# Substitutions in an antibody Fv directed at ClpS

The target is the bacterial ATP-dependent Clp protease adapter protein ClpS.

Target sequence: MFTVMMHNDDYTTMEFVVEALITVFHKSPTEANRIMLHIHFKGSGMCGIYPYEVAETKVSKVREMSRKEGFPLRCSLEHA

Starting Fv, with heavy and light chains each numbered sequentially: VH: EVQLQQSGPELVQPGASVKISCKTSGYTITDYLMHWVKQSHGKSLEWIGGIIPRTGKTSYKQSFKDKATLTVDKSSSTAYMELNSLTSEDSAVYYCATQNKGYWGQGTLVTVSA VL: DILLTQSPAILSVSPGERVSFSCRASQSVEIFLHWFQQRINGSPRLLIEYGSYLKSGIPSRFSGSGSGTDFTLTINSVESEDIADYYCQQTSGGRWTFGSGTKLEIK

All structures and effects described here are computed predictions, untested by experiment.

## Light I31V+F32R+Y53L

Light I31V+F32R+Y53L reduces predicted binding relative to the starting design. Originally, light Ile31 lies against target Asn33, Met36 and Leu37, light Phe32 against target Met14, Glu15, Val18 and Met36, and light Tyr53 against target Leu37 and Phe41. Smaller or charged side chains may suit this largely nonpolar surface poorly, but the mutant cannot be placed reliably.

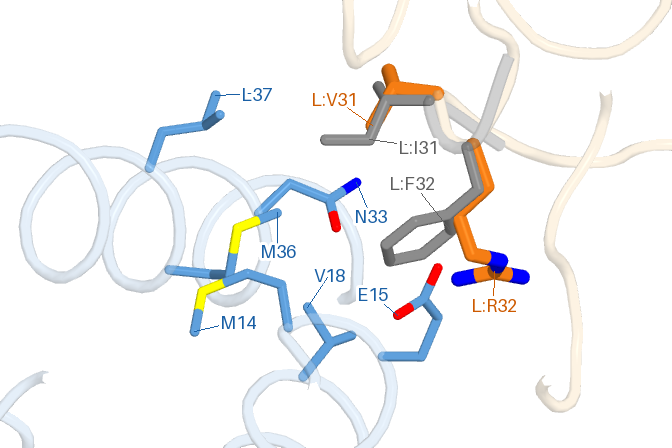
Light F32R and I31V overlaid on the earlier pose near target Met14, Glu15 and Met36, with old side chains gray, new ones orange and target residues blue. Here and below, any dashes link polar atoms that lie close in one sampled model; a bond that most other predictions lack is treated as absent in the text.

## Heavy I52F+N100P+G102S

With heavy I52F+N100P+G102S, predicted binding is reduced. Heavy Asn100 hydrogen-bonds to the backbone of target Asp10 and Thr12, a role proline cannot fill. The mutant's pose is uncertain, however, and no single substitution can be blamed.

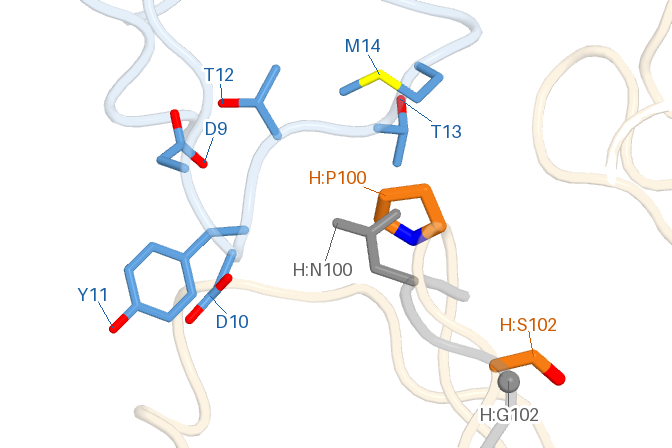
Heavy N100P and G102S overlaid on the earlier pose beside target Asp10, Tyr11 and Thr12.

## Heavy I52L

Heavy I52L improves predicted binding, and this mutant becomes the working design. Isoleucine only grazes target Glu69, Gly70 and Phe71, whereas leucine rests against target Tyr11. That tyrosine loses contact with heavy Asp31 but gains packing from heavy Leu33 and Pro53 and a hydrogen bond from the heavy Arg54 backbone. Moving the side-chain branch outward may let these loops settle around the ring.

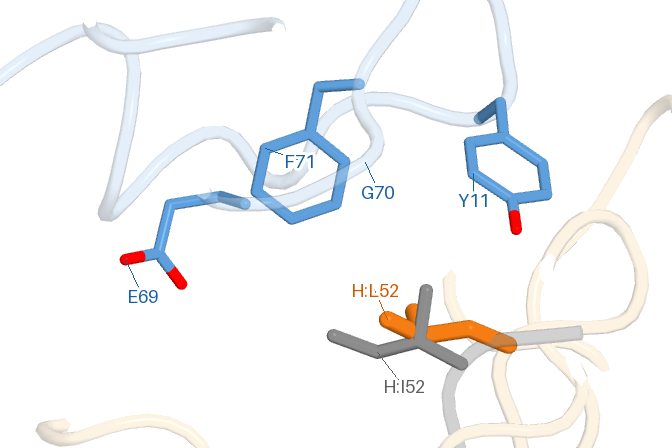
Heavy I52L with target Tyr11, Glu69, Gly70 and Phe71.

## Heavy L33P

Heavy L33P reduces predicted binding compared with the working design. Both leucine and proline touch target Tyr11, so the contacts do not explain the loss.

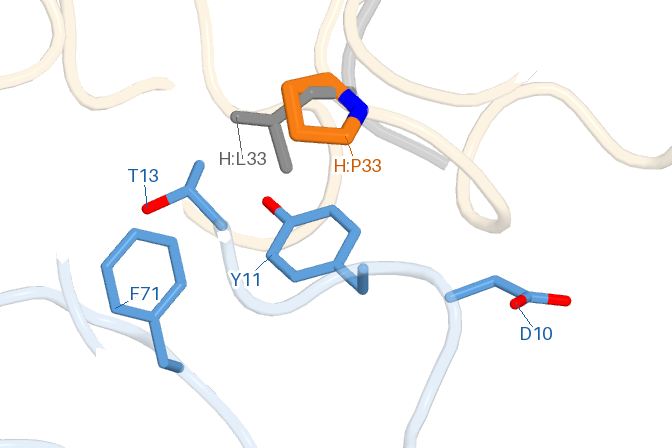
Heavy L33P with target Asp10, Tyr11, Thr13 and Phe71.

## Light F32I

For light F32I, predicted binding is greatly reduced. The phenylalanine covers target Met14, Glu15 and Met36, and no dependable pose emerges without it. Since isoleucine is also hydrophobic, the size and flat face of the ring probably matter.

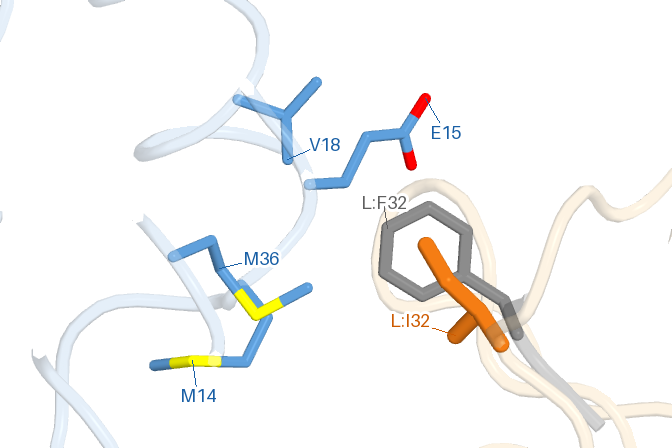
Light F32I with target Met14, Glu15, Val18 and Met36.

## Heavy G102D

Heavy G102D sharply reduces predicted binding and leaves the pose uncertain. The glycine has no stable contact with ClpS, so any explanation is indirect, perhaps a change in the shape or charge of CDR-H3.

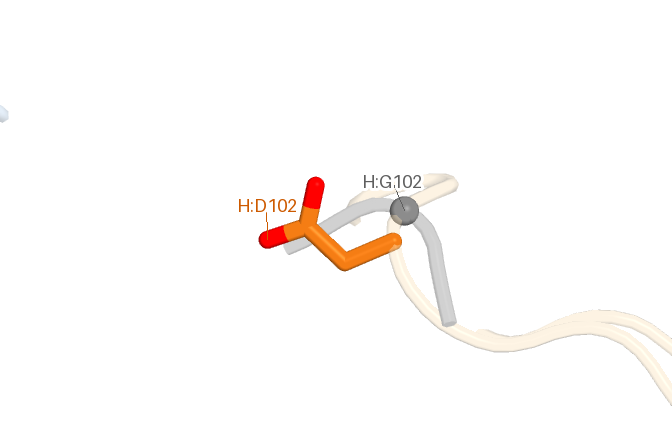
Heavy G102D, with no target residue near enough to draw.

## Heavy L33P+G102D and light R95K

When heavy L33P+G102D is combined with light R95K, predicted binding is greatly reduced. Of the original residues, only heavy Leu33 makes steady contact, with target Tyr11. The mutant has no reliable pose, and its result is consistent with the cost of each heavy substitution alone.

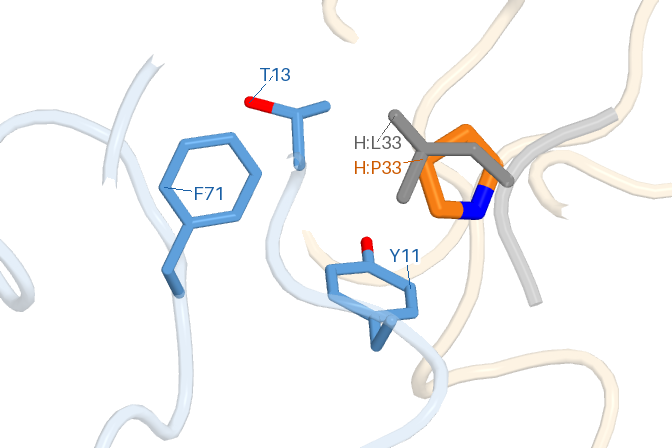
Heavy L33P overlaid on the earlier pose near target Tyr11, Thr13 and Phe71.

## Heavy Y32R+L33P+G102D

Heavy Y32R+L33P+G102D greatly improves predicted binding, and all three substitutions enter the working design. Heavy Arg32 keeps the tyrosine's packing against target Asp10 and adds a salt bridge to it. Heavy Pro33 still meets target Tyr11, while heavy Asp102 makes no lasting contact.

Elsewhere, heavy Leu52 reaches target Phe71, and light Glu49 gains packing against target His40. Heavy Gln99 trades contact with target Thr13 for a hydrogen bond to the target Tyr11 backbone, and heavy Asn100 releases target Asp10.

Two substitutions that are harmful alone are thus accommodated in this combination. The new charge pair is a plausible reason, but Y32R is never examined alone, so the gain belongs to the set.

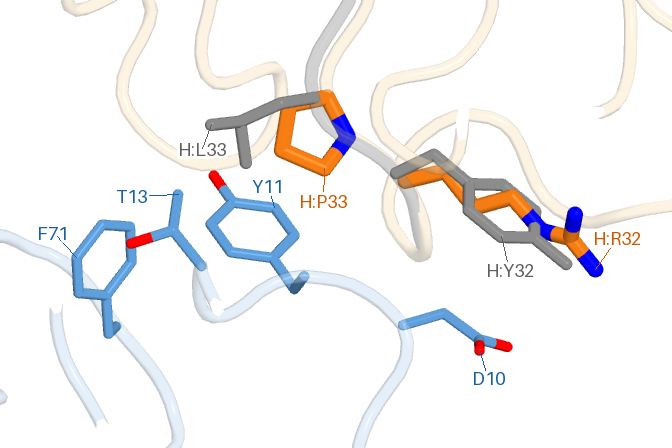
Heavy Y32R and L33P with target Asp10, Tyr11, Thr13 and Phe71.

## Light Y50L+Y53M+T91K

In light Y50L+Y53M+T91K, predicted binding is strongly reduced. Light Tyr50 spans target Met14, Met36, Leu37 and His40, of which leucine retains only Met14. Light Met53 keeps target Phe41 but loses Leu37, and light Lys91 forfeits the threonine's hydrogen bond to target Glu15, forming no salt bridge in return. New heavy-chain hydrogen bonds to target Asp10 and Tyr11 apparently cannot offset the thinner coverage of the helices.

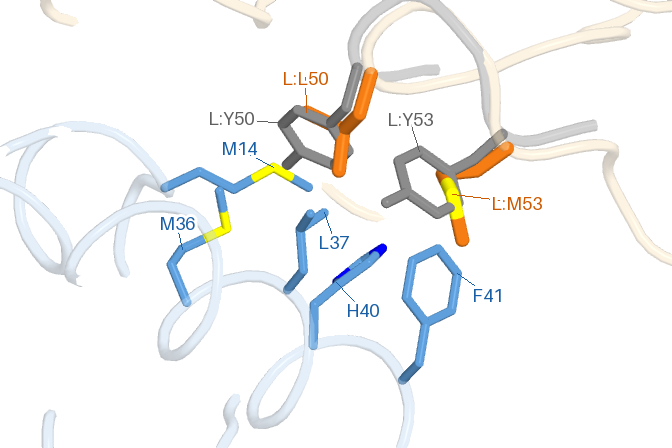
Light Y50L and Y53M with target Met14, Met36, Leu37, His40 and Phe41.

## Heavy T30N and light Y53R+G93Q

Heavy T30N with light Y53R+G93Q greatly reduces predicted binding. Heavy Thr30 and light Gly93 only skim the target, whereas light Tyr53 lies on target Leu37 and Phe41. Arginine may fit that nonpolar patch poorly, although the uncertain pose leaves the cause open.

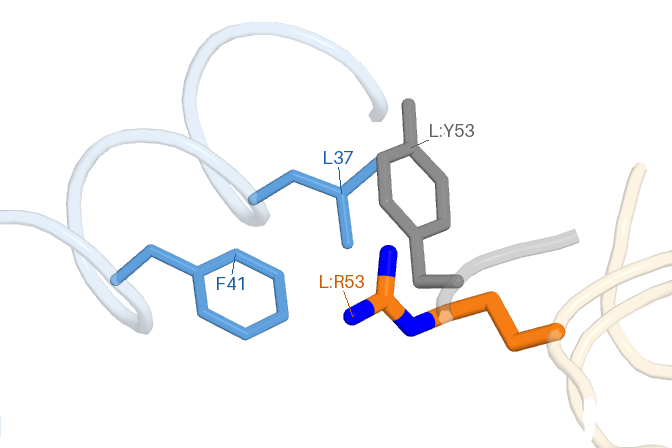
Light Y53R with target Leu37 and Phe41.

## Heavy T28S+T30N+K101R

With heavy T28S+T30N+K101R, predicted binding is improved, and the set is carried forward. Heavy position 30 brushes target Tyr11 both before and after, and the other two positions have no persistent contact. The contacts offer no explanation for this gain.

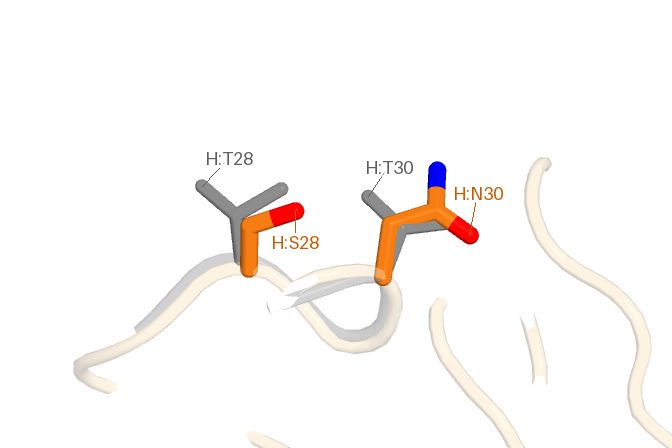
Heavy T30N and T28S, with no target residue close enough to show.

## Heavy L52H

Heavy L52H strongly reduces predicted binding. Leucine sits against target Tyr11 and Phe71, while histidine instead touches target Gly70 and hydrogen-bonds to the Glu69 backbone. Target Tyr11 gains contact with heavy Arg32 but loses packing from heavy Pro33 and Pro53 and its bond to the heavy Arg54 backbone. The new hydrogen bond seems a poor exchange for that enclosure.

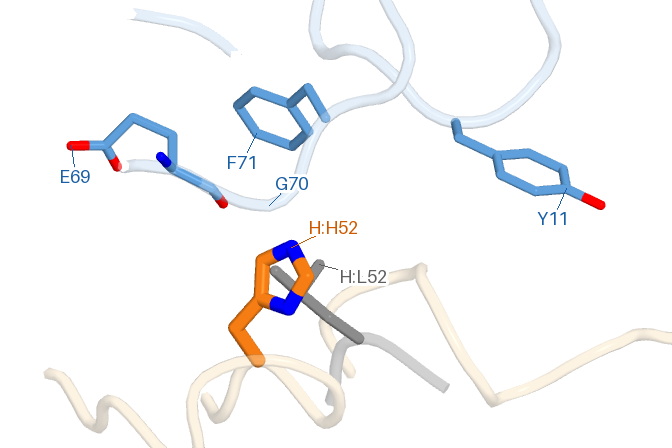
Heavy L52H with target Tyr11, Glu69, Gly70 and Phe71.

## Heavy P53I

After heavy P53I, predicted binding is greatly reduced. Proline presses against target Tyr11, whereas isoleucine engages it through a backbone hydrogen bond. The proline ring may both supply packing and hold CDR-H2 in a suitable shape.

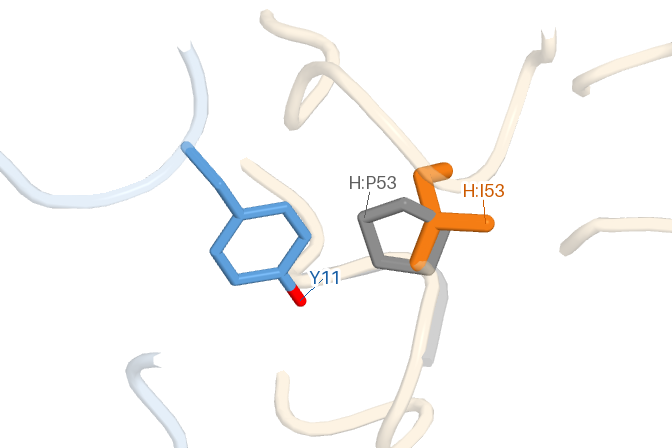
Heavy P53I beside target Tyr11.

## Heavy P33V+P53K+T55L

Heavy P33V+P53K+T55L sharply reduces predicted binding and gives no trustworthy pose. Both prolines flank target Tyr11, which heavy Thr55 scarcely reaches. Disrupted packing around the tyrosine is plausible, though the three effects cannot be separated.

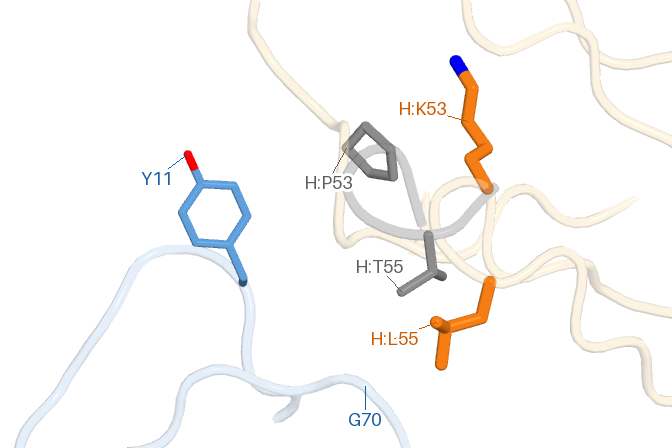
Heavy T55L and P53K with target Tyr11 and Gly70.

## Heavy P53Y+K57Y and light G93S

For heavy P53Y+K57Y with light G93S, predicted binding is greatly reduced. Heavy Lys57 has only marginal contact with target Lys68 and Glu69, as does light Gly93 with target Glu15. The mutant cannot be positioned with confidence, but the result agrees with the other replacements of heavy Pro53.

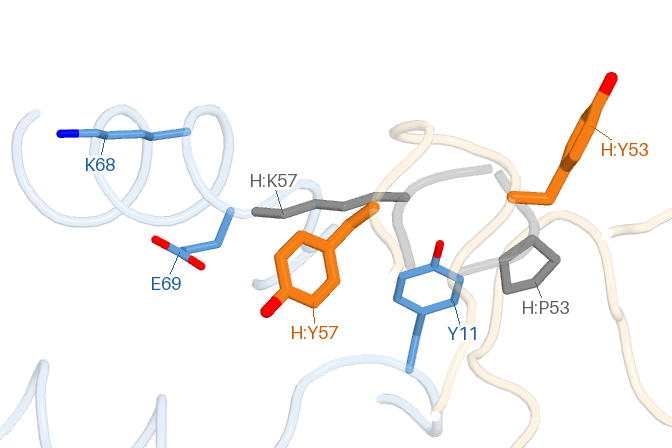
Heavy K57Y and P53Y overlaid on the earlier pose near target Tyr11, Lys68 and Glu69.

## Heavy L52H and light Y50F+S92K

Combining heavy L52H with light Y50F+S92K strongly reduces predicted binding. Heavy His52 leaves target Tyr11 for Gly70, heavy Pro33 also loses that tyrosine, and the salt bridge between heavy Arg32 and target Asp10 disappears. Lacking the hydroxyl, light Phe50 keeps its nonpolar partners but loses target His40, while light Lys92 finds no steady partner. Because L52H is damaging alone, the cost of the light substitutions is unclear.

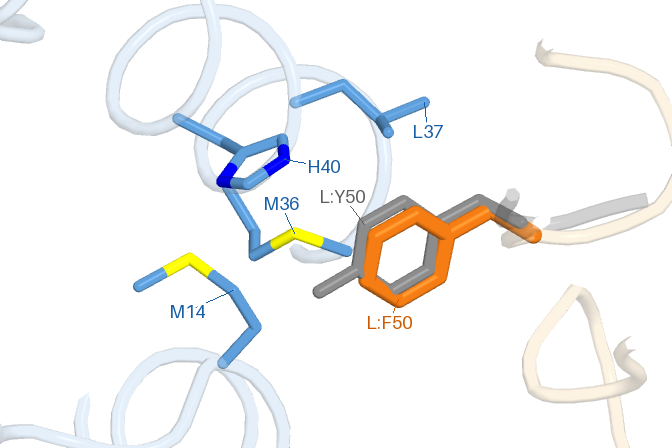
Light Y50F with target Met14, Met36, Leu37 and His40.

## Heavy L52Q

Heavy L52Q leaves predicted binding essentially unchanged, and the working design keeps leucine. Glutamine loses target Phe71 but stays against target Tyr11, hydrogen-bonding to it and to the target Glu69 backbone. Taken with isoleucine and histidine, this suggests that contact with the tyrosine matters more here than hydrophobicity.

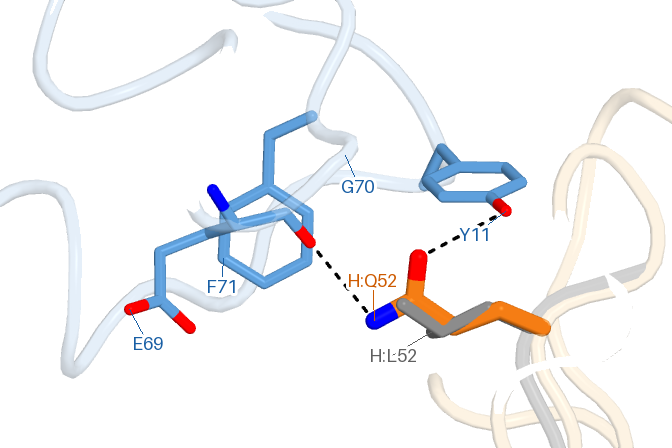
Heavy L52Q with target Tyr11, Glu69, Gly70 and Phe71.

## Final design and predicted preferences of ClpS

The best design carries heavy T28S+T30N+Y32R+L33P+I52L+K101R+G102D and the original light chain. Its predicted binding is greatly improved over the start, and its interface is modelled with confidence.

Final sequence: VH: EVQLQQSGPELVQPGASVKISCKTSGYSINDRPMHWVKQSHGKSLEWIGGILPRTGKTSYKQSFKDKATLTVDKSSSTAYMELNSLTSEDSAVYYCATQNRDYWGQGTLVTVSA VL: DILLTQSPAILSVSPGERVSFSCRASQSVEIFLHWFQQRINGSPRLLIEYGSYLKSGIPSRFSGSGSGTDFTLTINSVESEDIADYYCQQTSGGRWTFGSGTKLEIK

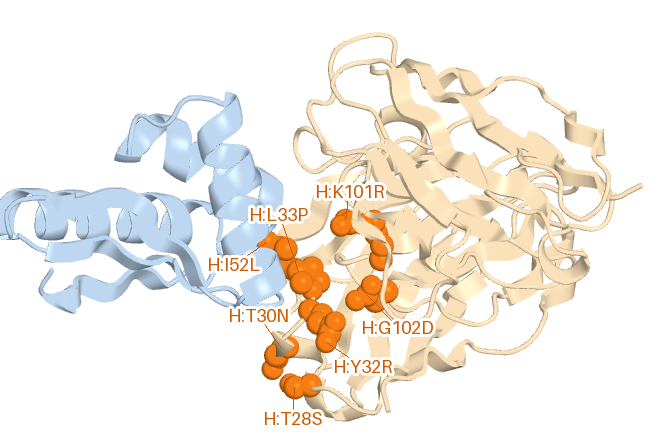
The final complex, with ClpS pale blue, the Fv pale orange and side chains that differ from the start as orange spheres.

On the target's loops, the predictions favor enclosing Tyr11. Heavy Pro33, Leu52 and Pro53 supply packing, while heavy Gln99 and the heavy Arg54 backbone supply hydrogen bonds. Heavy position 52 accepts leucine or glutamine, and position 53 prefers proline. Alongside, heavy Arg32 pairs with target Asp10; heavy Pro33 and Asp102 are favored only in combination with this arginine.

On the target's helices, the predictions favor broad aromatic side chains at light Phe32, Tyr50 and Tyr53, although only Phe32 is probed alone. With light Ile31, they cover target Met14, Val18, Met36, Leu37 and Phe41. Light Glu49 and Thr91 add hydrogen bonds to target His40 and Glu15, respectively.

The models argue against exchanging these light-chain rings for aliphatic or charged side chains, and against gaining a hydrogen bond at the expense of packing around target Tyr11.